Scientist: The target is a bacterial protein containing a dinitrogenase iron-molybdenum cofactor biosynthesis domain, and the binder is an antibody Fv.

Target sequence, possibly a single domain: MRIAFTSTGKSWDSIIDSRFGRTEYIVIFDEETKTLELVDNSAVKNEAHGAGTATAQKMYEVKPDVLITGNGPGETAATALKNLNMKIYVDAHNLTLEQAYESYRNGALKEI

Starting Fv: VH: DVQLQESGPSLVKPSQTLSLTCSVTGDSIIRGSWSWIRKFPGNRLEYMGYVMSSGITFYNPSLKSRISITRDTSKNQYYLDLNSVTTEDTATYYCANKGLGYWGQGTLVTVSA VL: DIVLTQSPATLSVTPGNSVSLSCRASQSVSKYLHWYQQKSHESPRLLIKYTSELVSGIPSRFSGSGSGTDFTLSINSVETEDFGMYFCQQRFDQHHTFGGGTKLEIK

Predicted structure:
Amino acid sequence: MRIAFTSTGKSWDSIIDSRFGRTEYIVIFDEETKTLELVDNSAVKNEAHGAGTATAQKMYEVKPDVLITGNGPGETAATALKNLNMKIYVDAHNLTLEQAYESYRNGALKEI
Amino acid sequence: DVQLQESGPSLVKPSQTLSLTCSVTGDSIIRGSWSWIRKFPGNRLEYMGYVMSSGITFYNPSLKSRISITRDTSKNQYYLDLNSVTTEDTATYYCANKGLGYWGQGTLVTVSA
Amino acid sequence: DIVLTQSPATLSVTPGNSVSLSCRASQSVSKYLHWYQQKSHESPRLLIKYTSELVSGIPSRFSGSGSGTDFTLSINSVETEDFGMYFCQQRFDQHHTFGGGTKLEIK
């Protein structure tokens, strides 16, 4: 499984970015290879409009199996993600990526 | 309270494997994430790596081909193995939780012929 | 690798005076900068996490500030127990590098 996190940093110690659309980084954990891949999404910080849709396009490029985030995508971005076979877990506020992954593994995160 | 204590040889010959044990009391090792750090002569600290509660590891890129961090949950211990040591690996070795709020007392390991 | 440069290397201070210790990163580490104290013959002790969050049990005379590449540890009214080594560490990326340290000593 390839697990994506919206993140404010590039490591397991980083904090989940509660914002889906304006997340600075997307971090991909590959459970088979045990590797952490970094996706720079910082260009969306300068988007006046459509940041959520731009980040959704990034998800189509990366194609993770799971997304873990805080607030979750807004209505437009959620609609854009509908055709991606990806489960979305939300409410990972103030967790490190490590803590968010552990909560996901334990069934403690809300799926939308 | 969580307590950590390093144990192992104080002298290792070049080209051998340095093997250290961290004994953890006051918590179960399987629920935590655990790291190794070393301090060289001259007060330079180096982060070596960790093992997460999930079993996921990270190793300092400069050590990646030589380092292994493993656990034995039945003994509540975790381990450092550092292969092919040289005199440049002489340091005080610390075990600590991954958040670095709890540290062992440190153990000096000298690599010398 | 993200390099952390601490300055000064040694800082001499009379107890009761205040000091500031600098840590500069070679690239932004966001808020992921932590401070440690190590006294002679002791293990490192975490003082400040995430730039400015004081760890439980650490005296309030310690504080942290900064962001991105420039960070400061401040000690208000230094006490004799504060002398020793101080290290910064970044945890922005997976290679959690330490700074070279600042020695705080009695003037």

Where is the site?

Colleague: It spans the target's loop from Thr8 to Ile15, strand residues including Tyr25, Phe29 and Lys34, and helical Glu98 and Glu102. Heavy and light residues are the binder's, numbered sequentially along each chain. Every structure and binding outcome here is predicted, and nothing is measured.

Scientist: The first trial is heavy S33K, in CDR-H1. How does it fare?

Colleague: It ranks worse, so the start remains the running best. Heavy Ser33 hydrogen-bonds to target Glu98. Lysine instead forms a salt bridge with target Asp13, while heavy Lys98 loses its bridges to both acids. The new charge seems to displace one already well placed.

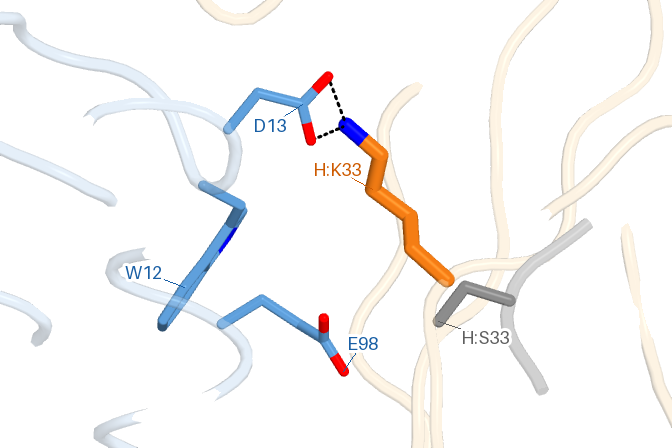
Heavy S33K beside target Trp12, Asp13 and Glu98, with the old side chain gray, the new orange and the target blue. Only one of the repeated predictions is pictured each time, with dashes for its possible hydrogen bonds; the discussion ignores those that don't recur across predictions.

Scientist: What about light F92W, in CDR-L3?

Colleague: It ranks about the same and isn't kept. Either ring rests against target Gly9, Lys10 and Tyr25, so the extra bulk apparently adds little.

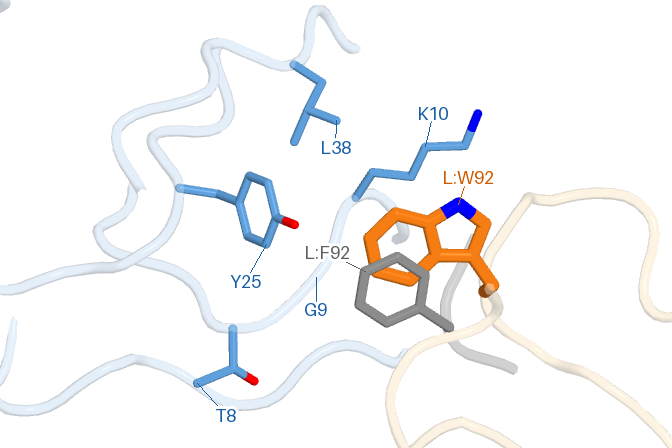
Light F92W near target Gly9, Lys10 and Tyr25.

Scientist: And light Y32H, in CDR-L1?

Colleague: That is predicted to improve binding and becomes the running best. Histidine still lies against target Thr8 and Ser14, though here it lacks tyrosine's hydrogen bonds to Thr8 and the Ile15 backbone. Light Tyr50 now meets target Ile15 and hydrogen-bonds to the Asp13 backbone. Perhaps the smaller ring lets it approach.

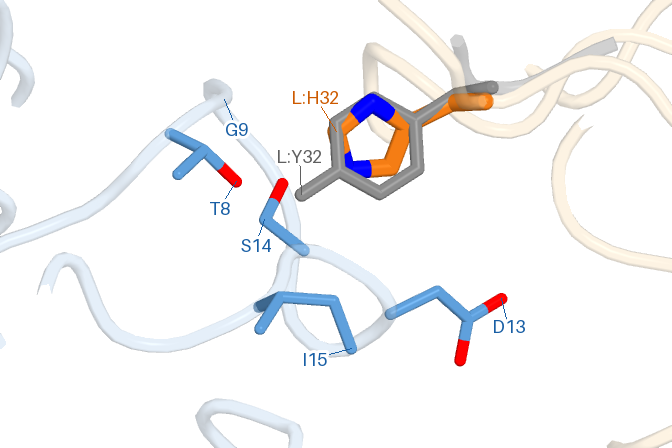
Light Y32H near target Thr8, Ser14 and Ile15.

Scientist: Suppose we combine heavy S53R, in CDR-H2, with light Q94E, in CDR-L3?

Colleague: The pair ranks better, and both swaps carry forward. Arginine turns serine's hydrogen bond with target Glu102 into a salt bridge and packs against it. Light Glu94 retains glutamine's contacts with target Ser11 and the Trp12 backbone but leaves Leu36. The charge pairing plausibly helps, though this trial can't divide the credit.

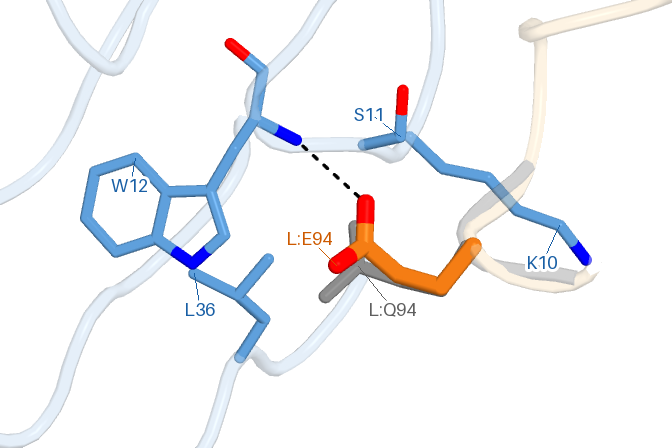
Light Q94E near target Ser11, Trp12 and Leu36.

Scientist: What happens with heavy R53Q/light E94Y?

Colleague: It is expected to be a much weaker binder, so neither stays. Glutamine touches target Glu102 but cannot form the salt bridge. Tyrosine lies against target Lys10 and Leu36, giving up Ser11 and the hydrogen bond to the Trp12 backbone. Either loss could matter.

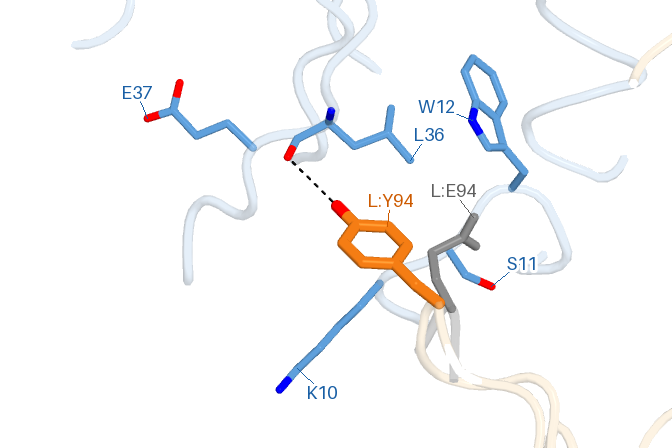
Light E94Y near target Lys10, Ser11, Trp12 and Leu36.

Scientist: And restoring the starting residues with light H32Y/E94Q?

Colleague: That ranks worse and is dropped. Tyrosine regains the target's Ile15 backbone and glutamine its Leu36, but light Tyr50 and Phe92 lose hydrogen bonds to the target loop. Heavy Arg53 also loses its salt bridge, suggesting that its grip depends on how the light chain sits.

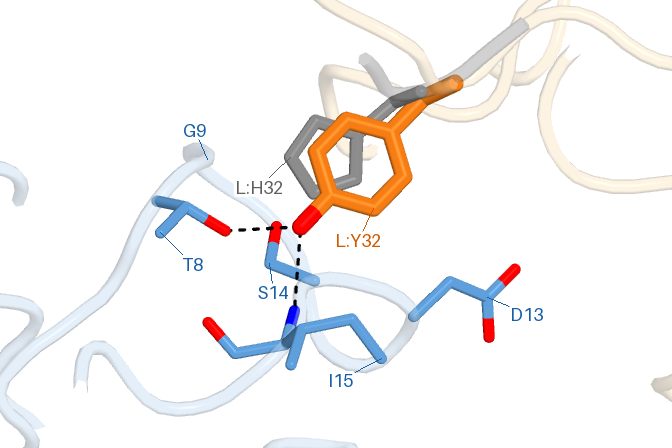
Light H32Y near target Thr8, Ser14 and Ile15.

Scientist: How about heavy K98R, in CDR-H3, with light H96Y, in CDR-L3?

Colleague: Together they are predicted to impair binding, and the running best stands. Arginine preserves lysine's bridges to target Asp13 and Glu98 and adds contact with Trp12. Tyrosine only grazes Asp13, where histidine makes a hydrogen bond, and the heavy Arg53 bridge disappears. The larger side chains may shift the fit.

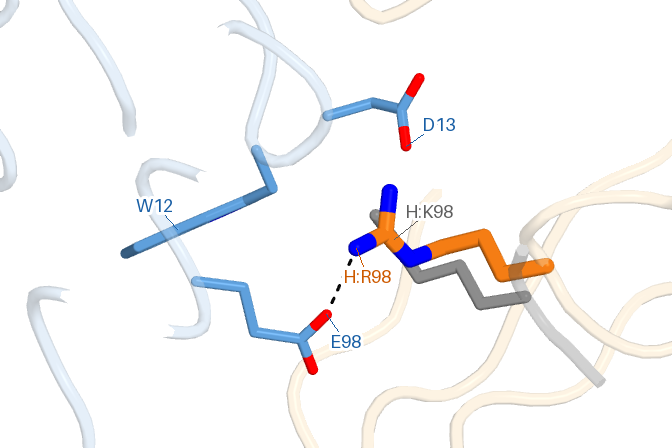
Heavy K98R beside target Trp12, Asp13 and Glu98.

Scientist: What does light F92W do on the present running best?

Colleague: The ranking hardly moves, so phenylalanine stays. Tryptophan covers the same target Gly9, Lys10 and Tyr25, without the backbone hydrogen bonds. Light His32 leaves target Thr8 and hydrogen-bonds to Ser14, a rearrangement with no evident benefit.

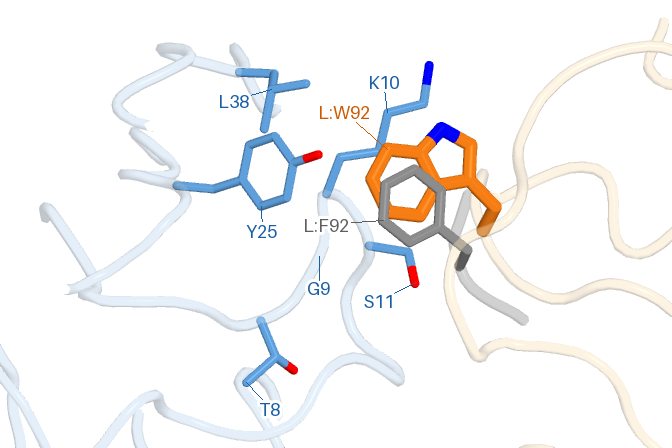
Light F92W near target Thr8, Gly9, Lys10 and Tyr25.

Scientist: What comes of heavy Y50L, in CDR-H2, with light S30H, in CDR-L1?

Colleague: It ranks far worse and is discarded. Heavy Tyr50 only brushes target Trp12, as light Ser30 does Thr8. The variant can't be placed reliably on the target, so contacts don't explain the drop or show which swap is responsible.

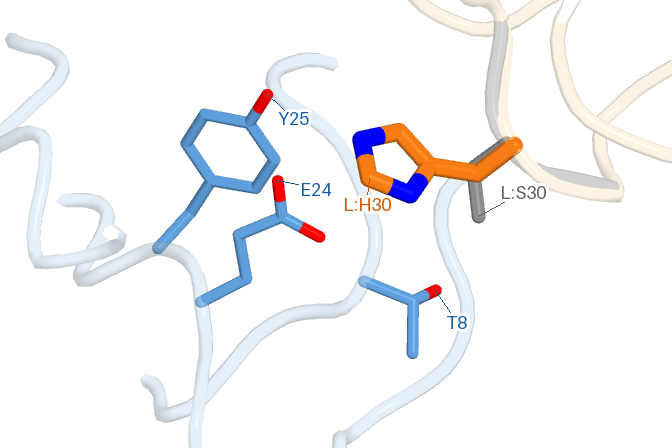
Light S30H, laid onto the earlier design's pose, near target Thr8, Glu24 and Tyr25.

Scientist: And light V55L/R91S, in CDR-L2 and CDR-L3?

Colleague: This is expected to be a stronger binder and becomes the running best. Neither residue at light 55 touches the target consistently. Light Ser91 keeps the backbone hydrogen bond to target Ser11 but gives up arginine's salt bridge to Asp13, while light His32 gains a hydrogen bond to the Ile15 backbone. With heavy Lys98 and light His96 already serving Asp13, arginine may be surplus bulk, though neither swap is tested alone.

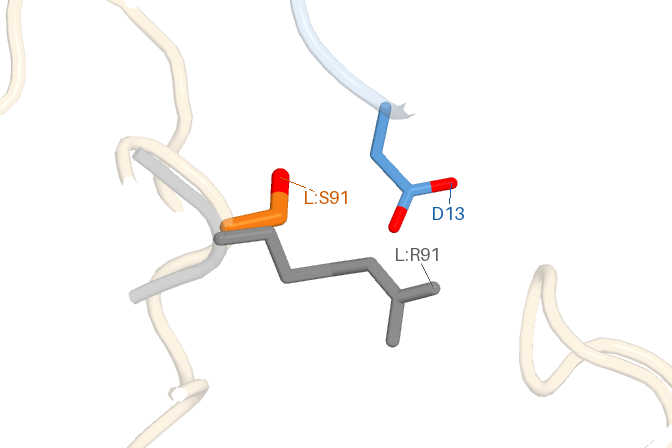
Light R91S beside target Asp13.

Scientist: What about heavy I56V, in CDR-H2, with light Y50F, in CDR-L2?

Colleague: Predicted binding is essentially unchanged, and neither is kept. Valine meets target Phe29 and Lys34 as isoleucine does. Phenylalanine stays against target Ile15 but loses the hydrogen bond to the Asp13 backbone, so that hydroxyl looks dispensable here.

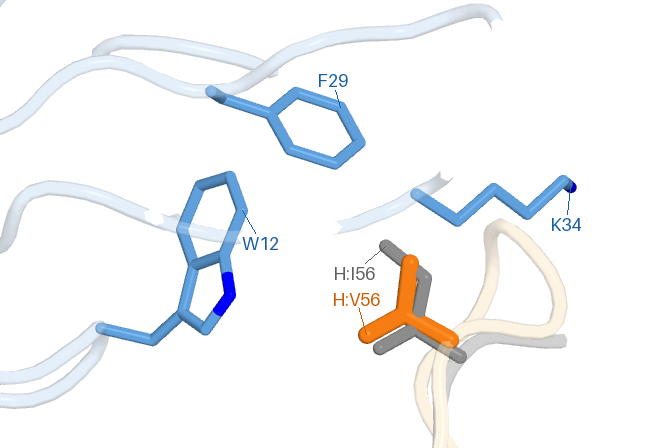
Heavy I56V near target Trp12, Phe29 and Lys34.

Scientist: And heavy I56E?

Colleague: It ranks worse, so isoleucine remains. Glutamate touches target Lys34 without forming a salt bridge, and loses Phe29. A charge probably suits that aromatic surface poorly.

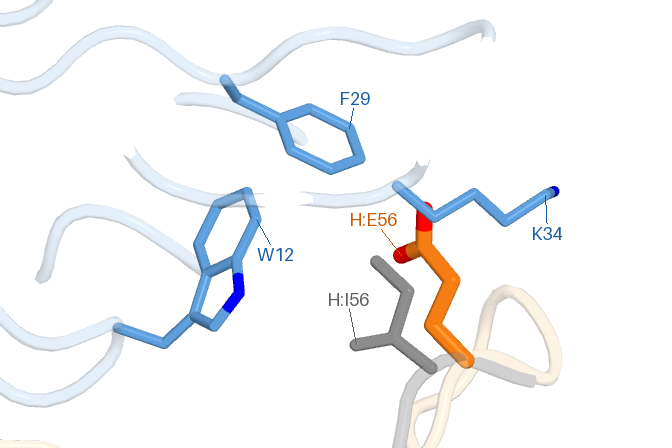
Heavy I56E near target Trp12, Phe29 and Lys34.

Scientist: How does heavy I56M compare?

Colleague: It ranks level with the running best and isn't adopted. Methionine keeps target Phe29 and exchanges Lys34 for Trp12. Nonpolar contact with Phe29 seems to matter more than exact shape.

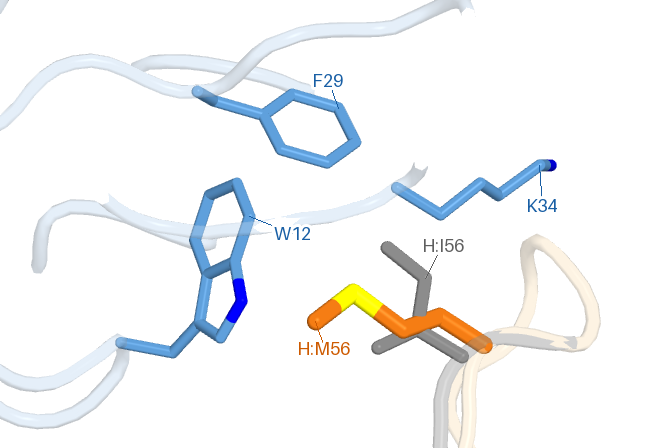
Heavy I56M near target Trp12, Phe29 and Lys34.

Scientist: What about heavy I29V, in CDR-H1?

Colleague: There is no real change in rank, and isoleucine stays. Neither side chain makes lasting contact with the target.

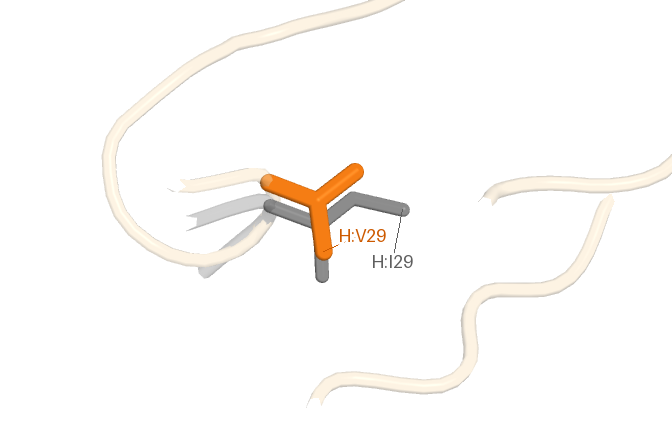
Heavy I29V, with no target residue close enough to draw.

Scientist: And light S91G/D93S, both in CDR-L3?

Colleague: They are predicted to impair binding and are left out. Glycine retains the backbone hydrogen bond to target Ser11, and light 93 only skims the target either way. The contacts don't explain the loss, though glycine might loosen the loop.

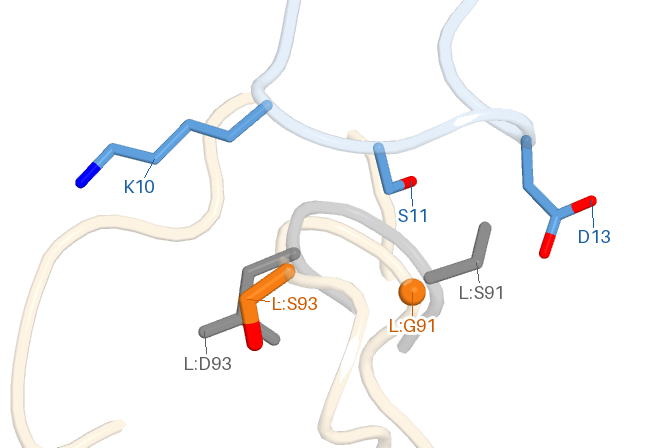
Light S91G/D93S near target Lys10, Ser11 and Asp13.

Scientist: Which design is best overall?

Colleague: The one with heavy S53R and light Y32H/V55L/R91S/Q94E. It ranks far better than the start, with a confidently predicted interface.

Its sequence: VH: DVQLQESGPSLVKPSQTLSLTCSVTGDSIIRGSWSWIRKFPGNRLEYMGYVMRSGITFYNPSLKSRISITRDTSKNQYYLDLNSVTTEDTATYYCANKGLGYWGQGTLVTVSA VL: DIVLTQSPATLSVTPGNSVSLSCRASQSVSKHLHWYQQKSHESPRLLIKYTSELLSGIPSRFSGSGSGTDFTLSINSVETEDFGMYFCQQSFDEHHTFGGGTKLEIK

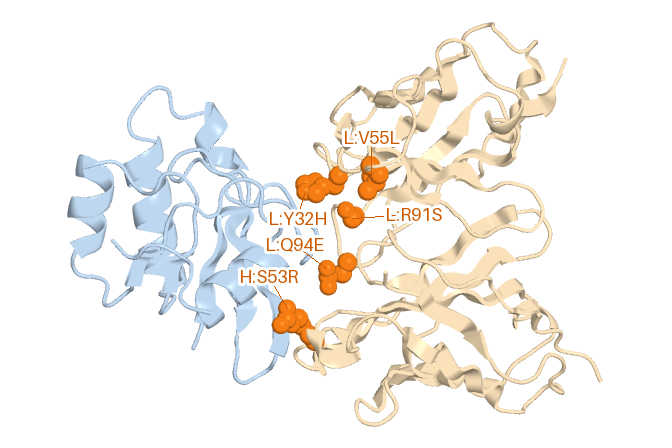
The final complex, with the target pale blue, the binder pale orange and side chains that differ from the start as orange spheres.

Scientist: So what does this target want from a binder?

Colleague: The predictions favor well-placed partners for its acids: heavy Lys98 between Asp13 and Glu98, heavy Arg53 at Glu102, and hydrogen bonds from heavy Ser33 to Glu98 and light His96 to Asp13. They favor nonpolar side chains at heavy 52, against target Trp12, and heavy 56, against Phe29.

Along the target loop, they favor histidine at light 32 and aromatic rings at light 50 and 92. Light Ser91 and Glu94 also belong to the favored design, though both arrive in paired swaps and Glu94 sits near the like charge of target Asp13.

They argue against lysine at heavy 33, glutamate at heavy 56 and the paired swaps that rank worse, above all heavy R53Q/light E94Y and heavy Y50L/light S30H.